# Fitting a nanobody to an arginine-rich patch on a transposase

An arginine projects from a helix of our target, a transposase from Chloroflexota, and meets two tyrosines, an asparagine and an aspartate of the starting nanobody. More arginines stand beside it, and hydrophobic side chains lie nearby.

Target sequence: MQTVADYWVEQGIEQGIEQGIEQGIEQGIAQGLQETVLDILSVRFDDVPLEIEEAVVAVDDVDRLRYLRRQAVLAVELDEFASLLMKE

Starting nanobody: EVQLVESGGGLVQAGGSLRLSCAASGFTVSEAYTYWYRQAPGKEREWVAAIFPNGLTGYADSVKGRFTISRDNSKNTVYLQMNSLKPEDTAVYYCNVDIKTSSGTFVDYWGQGTQVTVSS

Predicted complex (target, then binder):
């Protein structure tokens, strides 16, 4: 026999699952982009200072990360990329 | 509907060549930021090459001088010409595009990948 309390628990679980899936997808996209930015920098500039690595992994905005990925390809020097990374 | 279809992969002897294609529909490749990535079994995905709307190209050091990225706007297709192939080039190759939407934000799309196997 379902009670009113049972119904509200089921609704809360369903909402929690939906939010968890959405957050997981967004977090996964951001992590993948962070890894890609660092990959590009490392294969272009050989050594990526810890400060830059930490700053990249601190960026969680997907649009910002896509911009940074483009800049990782375009930058002539690592310092140029670092300046773009530290700007808000 | 945006779609990317990679093709041109296969089995080739070391020292050989392959030309990969990334055929696009639903957008214009000359306006997109296009990347090639690869992923070998048990390894993380790595960036290989890029071609941008202004014609700028970029390459990972491990492929520079051997791989050439290009595009044919009349066929709406991006190519990766791979020469002097080595066994360590064995991977699934993916094309990825970063496209500016009408709202000014960007969205990226991935193809399904094409297998390249280089035997010694």
């Amino acid at each position: 026999m379902q009670t009113v309390a049972d119904y509200w628990v089921e609704q809360g679980i369903e909402q929690g699952i939906e939010q968890g899936i959405e957050q997981g997808i967004e977090q996964g996209i951001a992590q993948g982009l962070q890894e890609t930015v660092l990959d590009i920098l490392s294969v272009r500039f050989d050594d990526v200072p810890l400060e830059i690595e930490e700053a990249v992994v601190a960026v969680d905005d997907v649009d910002r990360l896509r911009y940074l990925r483009r800049q990782a390809v375009l930058a002539v020097e690592l310092d140029e990329f670092a300046s773009l990374l530290m700007k808000e | 509907e945006v779609q990317l279809v990679e093709s041109g992969g296969g089995l080739v002897q070391a020292g050989g060549s392959l030309r990969l294609s990334c055929a696009a529909s639903g957008f214009t490749v000359s306006e997109a930021y296009t990347y090639w990535y690869r992923q070998a079994p048990g390894k993380e995905r790595e960036w290989v090459a890029a071609i941008f709307p202004n014609g700028l190209t970029g390459y990972a050091d491990s492929v520079k001088g051997r791989f050439t990225i290009s595009r044919d706007n009349s066929k709406n297709t991006v190519y990766l010409q791979m020469n002097s192939l080595k066994p360590e080039d064995t991977a699934v190759y993916y094309c990825n595009v970063d496209i500016k939407t009408s709202s000014g934000t960007f969205v990226d799309y991935w193809g399904q990948g094409t297998q390249v196997t280089v035997s010694s």

All structures and binding changes here are computational predictions, not measurements. Residues are numbered sequentially along each chain, not by an antibody scheme.

That central arginine is the target's Arg69, flanked by Arg66 and Arg70. Each mutant is built from the working design, the best so far, and compared with it. Edited residues always belong to the nanobody, mostly to its binding loops CDR1, CDR2 and CDR3, and the residues they touch belong to the target.

## Y33R+F52L+G58A

Q: Tyr33 in CDR1 rests on Arg70. In CDR2, Phe52 covers Arg70, Val73 and Leu74, while Gly58 grazes Val73. What does Y33R+F52L+G58A do to target engagement?

A: It probably weakens engagement, so the starting design stays. The mutant cannot be placed reliably, leaving no new contacts to inspect. An arginine at position 33 may repel the target's Arg70.

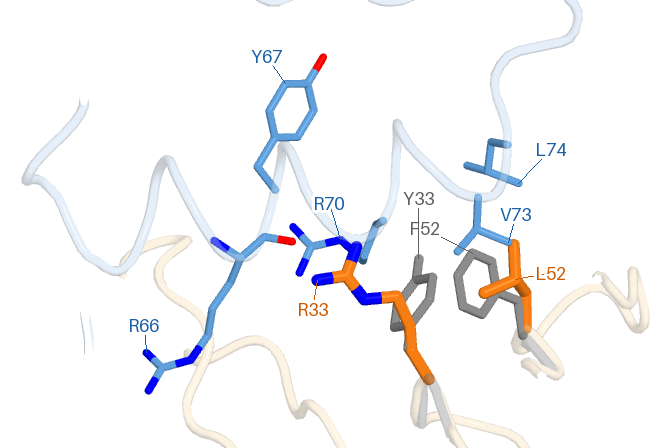
F52L and Y33R overlaid on the working design's pose near target Arg70, Val73 and Leu74, with old side chains gray, new ones orange and target residues blue. Each close-up shows one of several predicted models, with close polar atoms joined by dashes; the text counts only contacts that most of the models share.

## F52V+N96E+D98Q

Q: Phe52 lies against Arg70, Val73 and Leu74. In CDR3, Asn96 hydrogen-bonds to Arg69, and Asp98 forms salt bridges with Arg69 and Arg70. Would switching to F52V+N96E+D98Q improve our binder?

A: No, the prediction is a setback, with no dependable binding geometry. Glutamine lacks the charge of Asp98, and a new acid at position 96 may not make up for it.

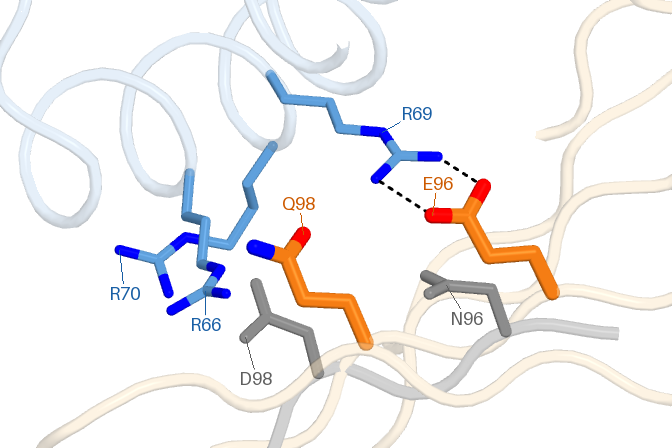
D98Q and N96E beside target Arg66, Arg69 and Arg70.

## Y35E+F52L+N96D

Q: Tyr35 in CDR1 leans on Arg69, Asn96 hydrogen-bonds to it, and Phe52 meets Arg70, Val73 and Leu74. True or false: Y35E+F52L+N96D would outperform the working design.

A: False, it is expected to underperform, and its placement is uncertain. Acids near arginine look attractive, but losing the ring at position 35 may cost more than the charges return.

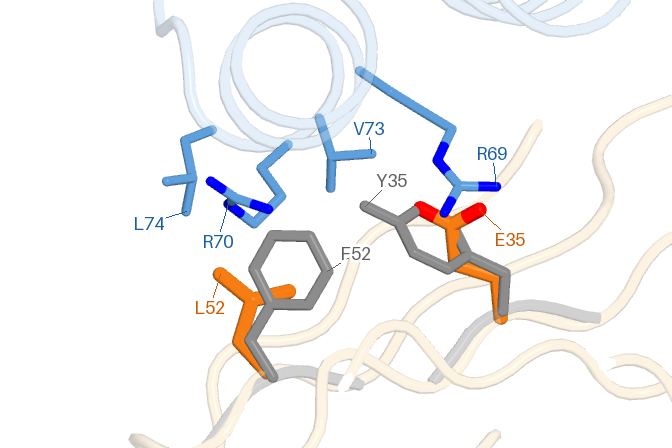
F52L and Y35E superimposed on the working design's pose, with target Arg69, Arg70, Val73 and Leu74.

## Y33F+N96F+D108L

Q: Tyr33 touches Arg70, Asn96 hydrogen-bonds to Arg69, and Asp108 in CDR3 forms a salt bridge with Arg66. In your view, does Y33F+N96F+D108L make the nanobody stick better?

A: No, modelled binding worsens and no clear pose emerges. Each edit removes a polar group, which plausibly leaves the target's arginines short of partners.

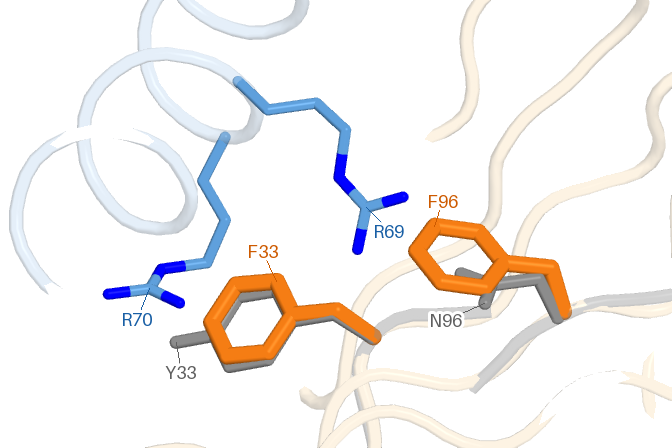
Y33F and N96F laid over the working design's pose, facing target Arg69 and Arg70.

## Y35R+D98R+F106L

Q: Tyr35 contacts Arg69, and Asp98 pairs with Arg69 and Arg70. Phe106 in CDR3 rests on Arg70 and has a backbone hydrogen bond with Arg66. Would Y35R+D98R+F106L leave binding unaffected?

A: No, predicted binding drops. The new contacts are unresolved, but repulsion is a likely cause, since two added arginines would face an already positive patch.

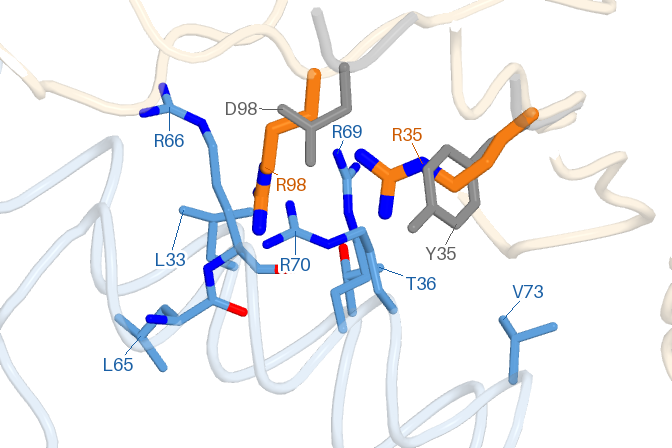
D98R and Y35R in the working design's pose, near target Thr36, Arg66, Arg69 and Arg70.

## N96E+D98T

Q: Asn96 hydrogen-bonds to Arg69, while Asp98 touches Arg66 and bridges Arg69 and Arg70. Is binding enhanced by N96E+D98T?

A: No, computed binding is diminished, with no trustworthy pose. Net charge is unchanged, which suggests that the exact placement of the acid matters.

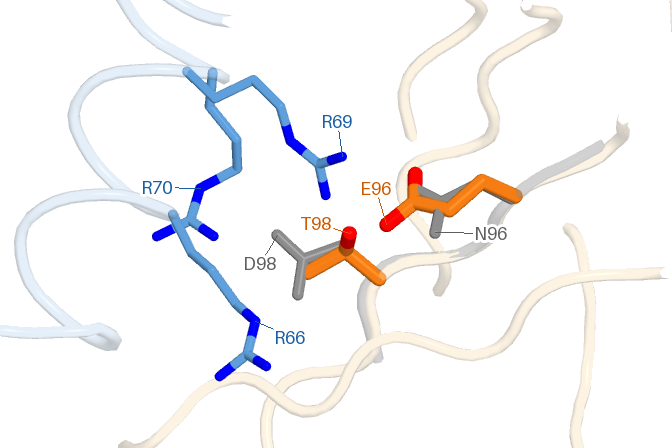
D98T and N96E mapped onto the working design's pose, with target Arg66, Arg69 and Arg70.

## D98G+V107I

Q: Asp98 pairs with Arg69 and Arg70, whereas Val107 in CDR3 only brushes Arg66. What consequence do you predict for D98G+V107I?

A: Probably weaker engagement. The bound arrangement is unclear, but glycine cannot make those salt bridges and may loosen the loop, a likelier cause than the conservative V107I.

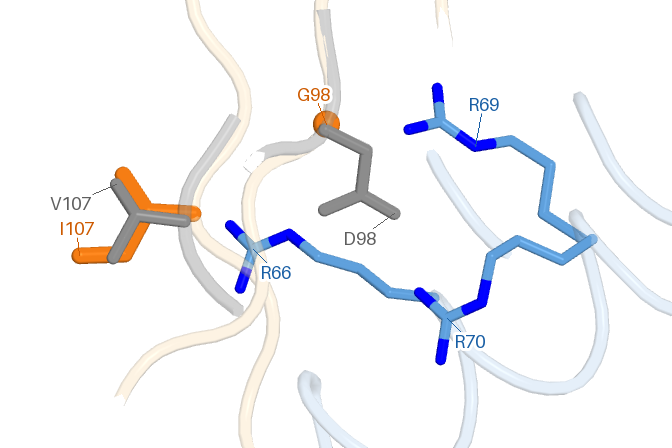
D98G and V107I overlaid on the working design's pose beside target Arg66, Arg69 and Arg70.

## F52V+F106R

Q: Phe52 and Phe106 both press on Arg70, and Phe52 also reaches Val73 and Leu74. Would adopting F52V+F106R be an improvement?

A: No, it is a predicted setback without a settled pose. An aromatic ring can lie against arginine, whereas another arginine at position 106 may repel it.

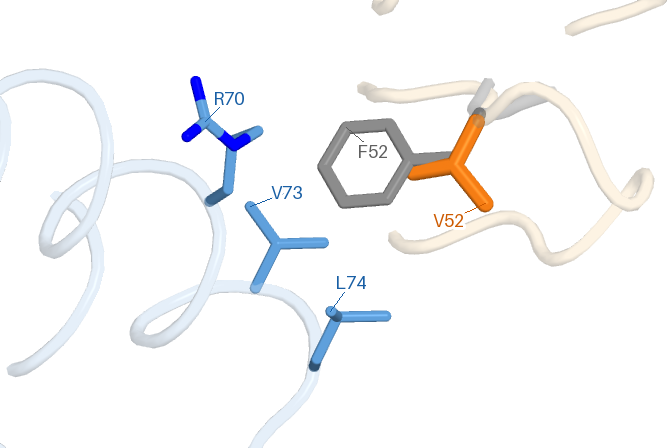
F52V set into the working design's pose, with target Arg70, Val73 and Leu74.

## F106S+D108R

Q: Phe106 sits against Arg70, and Asp108 pairs with Arg66. True or false: F106S+D108R would bind better than the working design.

A: False, it is modelled to bind worse, and its contacts cannot be read reliably. Serine offers little packing surface, and reversing the charge at position 108 probably turns attraction into repulsion.

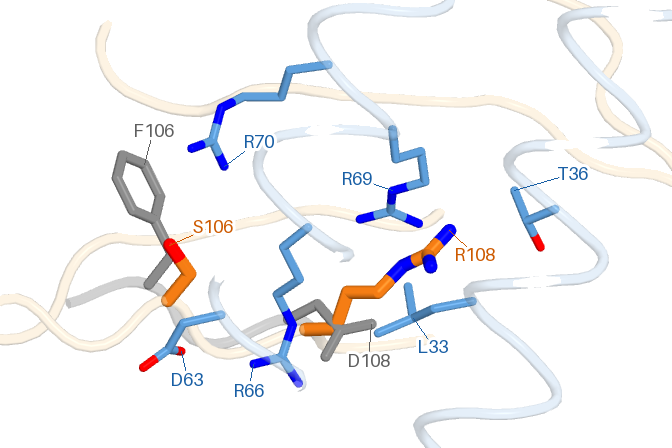
F106S and D108R superimposed on the working design's pose near target Asp63, Arg66, Arg69 and Arg70.

## Y35W+N96H+F106H

Q: Tyr35 and Asn96 both engage Arg69, and Phe106 lies on Arg70. Would you expect Y35W+N96H+F106H to make the nanobody stick better?

A: No, predicted binding is worse. With no convincing pose, contacts cannot explain the result or single out an edit.

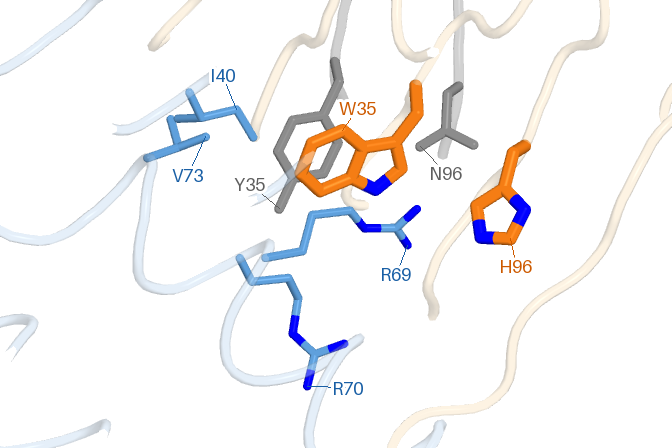
Y35W and N96H with target Ile40, Arg69, Arg70 and Val73.

## Y33E+F106M+D108K

Q: Tyr33 and Phe106 both contact Arg70, and Asp108 forms its salt bridge with Arg66. Is it true that Y33E+F106M+D108K leaves binding unaffected?

A: No, binding is expected to fall, and the docking is uncertain. Losing both rings around Arg70 could contribute, as could placing a positive lysine opposite Arg66.

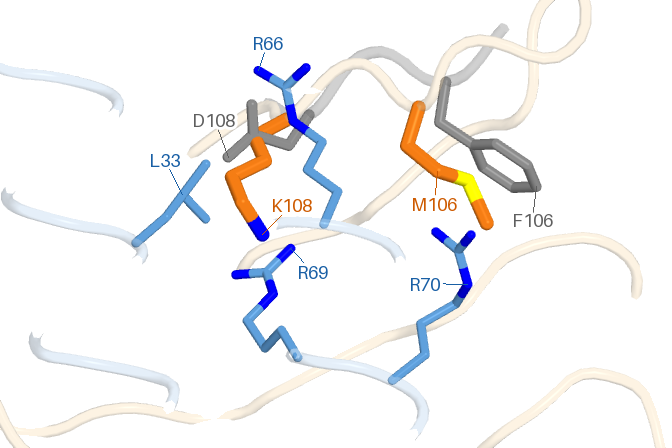
F106M and D108K laid over the working design's pose, with target Leu33, Arg66, Arg69 and Arg70.

## Y33L+G58A+D108P

Q: Tyr33 meets Arg70, Gly58 skims Val73, and Asp108 pairs with Arg66. Does Y33L+G58A+D108P enhance binding?

A: No, modelled binding is diminished, with no firm placement. Proline cannot keep the salt bridge and may distort CDR3, and losing the Tyr33 ring may add to the cost.

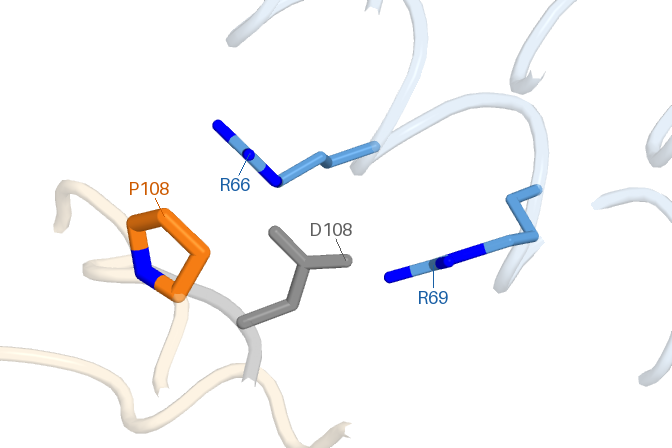
D108P beside target Arg66 and Arg69.

## G58M+D98T

Q: Gly58 hardly reaches Val73, while Asp98 bridges Arg69 and Arg70. How does G58M+D98T affect engagement?

A: It probably weakens it, and the starting sequence remains the working design. No reliable geometry is available, but losing the acid at position 98 could mask whatever methionine offers.

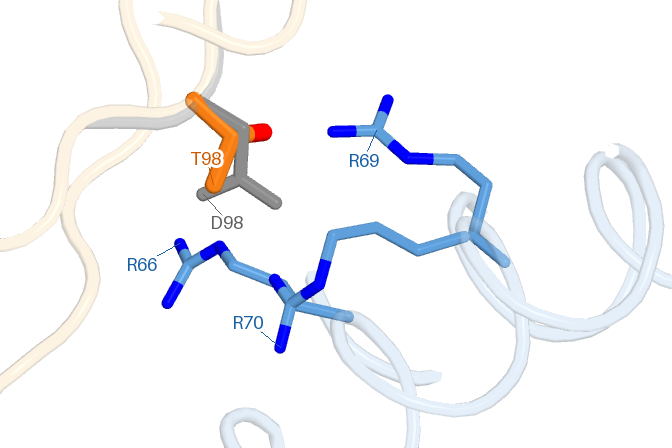
D98T in the working design's pose, facing target Arg66, Arg69 and Arg70.

## G58L+F106W

Q: Gly58 makes only glancing contact with Val73. Phe106 rests on Arg70 and has a backbone hydrogen bond with Arg66. Would swapping in G58L+F106W improve our binder?

A: Yes, the predicted improvement is large, and both edits enter the working design. Leu58 nestles against the target's Ile40, Val43 and Arg44. Trp106 stays on Arg70, though the backbone hydrogen bond is gone.

Leucine probably buries hydrophobic surface that glycine leaves uncovered, while tryptophan offers arginine a broader aromatic face. The edits arrive together, so neither can take sole credit.

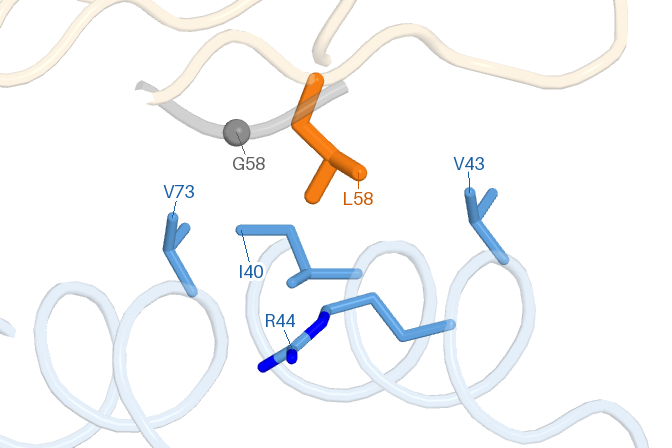
G58L among target Ile40, Val43, Arg44 and Val73.

## Y35F+F52A+Y59G

Q: Tyr35 now hydrogen-bonds to Arg69 as well as leaning on it. Phe52 covers Arg70, Val73 and Leu74, and Tyr59 in CDR2 grazes Val43. True or false: Y35F+F52A+Y59G would outperform the working design.

A: True, it is predicted to bind better, and all three edits carry forward. Phe35 gives up the hydrogen bond but lies against both Arg69 and Val73. Ala52 only brushes Val73 and Leu74, and Gly59 remains marginal at Val43.

Other nanobody residues adjust. Tyr33 gains Leu74, framework Trp47 gains Val43, and Leu58 trades Ile40 and Val43 for Val73. Trimming bulky side chains may let the remaining ones settle more snugly. The result also cautions against blaming earlier setbacks on the loss of Phe52 alone.

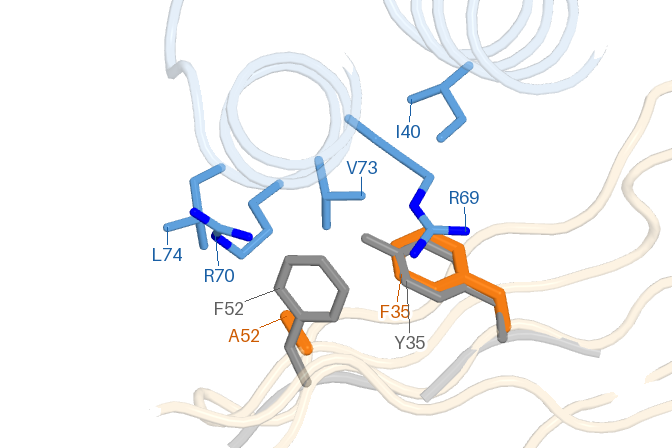
Y35F and F52A with target Ile40, Arg69, Arg70, Val73 and Leu74.

## F35W+N96Q+D108E

Q: Phe35 contacts Arg69 and Val73, Asn96 hydrogen-bonds to Arg69, and Asp108 pairs with Arg66. In your judgment, does F35W+N96Q+D108E make the nanobody stick better?

A: No, computed binding stays roughly level, so the working design is kept. Trp35 adds Ile40 and Arg70 to its contacts, Gln96 keeps the hydrogen bond, and Glu108 keeps the salt bridge. The nanobody's Trp47 loses Val43. The polar chemistry is preserved, and the packing gains and losses may cancel.

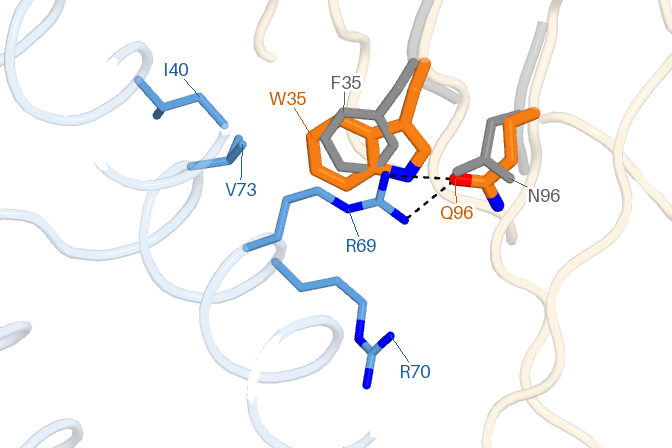
F35W and N96Q near target Ile40, Arg69, Arg70 and Val73.

## F35Y+G59V+W106Y

Q: Phe35 touches Arg69 and Val73, Gly59 skims Val43, and Trp106 lies on Arg70. Would F35Y+G59V+W106Y leave binding unaffected?

A: Yes, predicted binding is essentially unaffected, and these edits are not kept. Tyr35 holds Arg69 but loses Val73, Val59 still scarcely meets Val43, and Tyr106 stays on Arg70. Positions 35 and 106 appear to accept more than one aromatic side chain.

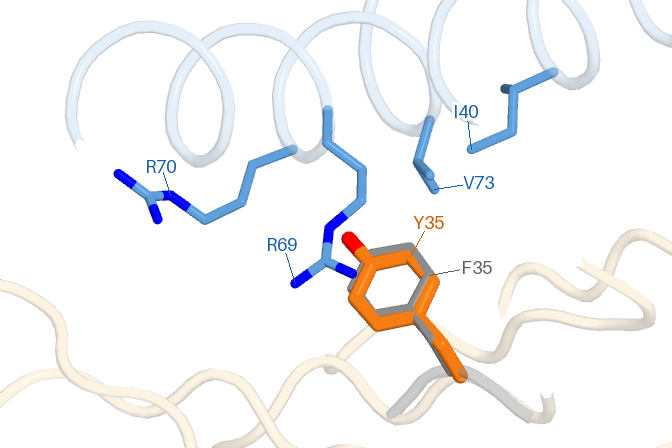
F35Y beside target Ile40, Arg69, Arg70 and Val73.

## The resulting design

The best design overall carries Y35F+F52A+G58L+Y59G+F106W. It is predicted to bind far better than the start, with a confidently modelled interface.

Final nanobody: EVQLVESGGGLVQAGGSLRLSCAASGFTVSEAYTFWYRQAPGKEREWVAAIAPNGLTLGADSVKGRFTISRDNSKNTVYLQMNSLKPEDTAVYYCNVDIKTSSGTWVDYWGQGTQVTVSS

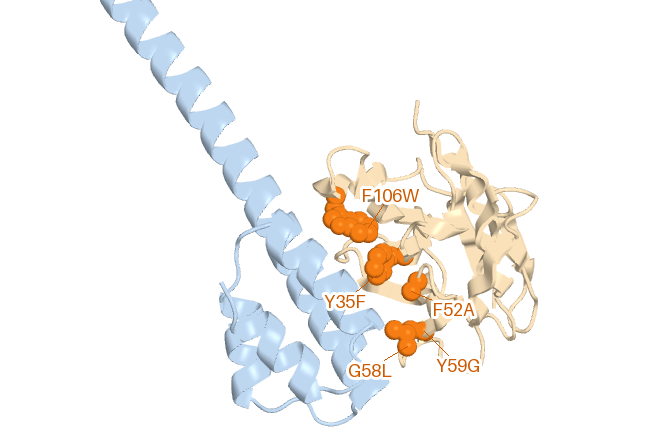
The whole final complex, with the target pale blue, the nanobody pale orange and side chains that differ from the start as orange spheres.

## What this target wants from a binder

The predictions favor well-placed acids facing the target's arginines. The nanobody's Asp98 bridges Arg69 and Arg70, and aspartate or glutamate at position 108 pairs with Arg66. A neutral amide at position 96 hydrogen-bonds to Arg69, as does framework Tyr37, which also bonds to Thr36.

They also favor aromatic rings around those arginines: tyrosine at nanobody position 33 and tryptophan or tyrosine at 106 against Arg70, and phenylalanine, tyrosine or tryptophan at 35 against Arg69. Alongside, the nanobody's Trp47 covers Thr36, Asp39, Ile40 and Val43, and its Leu58 meets Arg44 and Val73. In that setting, positions 52 and 59 can be small.

Every mutant combines edits, so these preferences for single positions are inferences. With that caution, the predictions argue against adding positive charge opposite the arginines, removing the acid at position 98 or 108, or stripping the rings from positions 33, 35 and 106.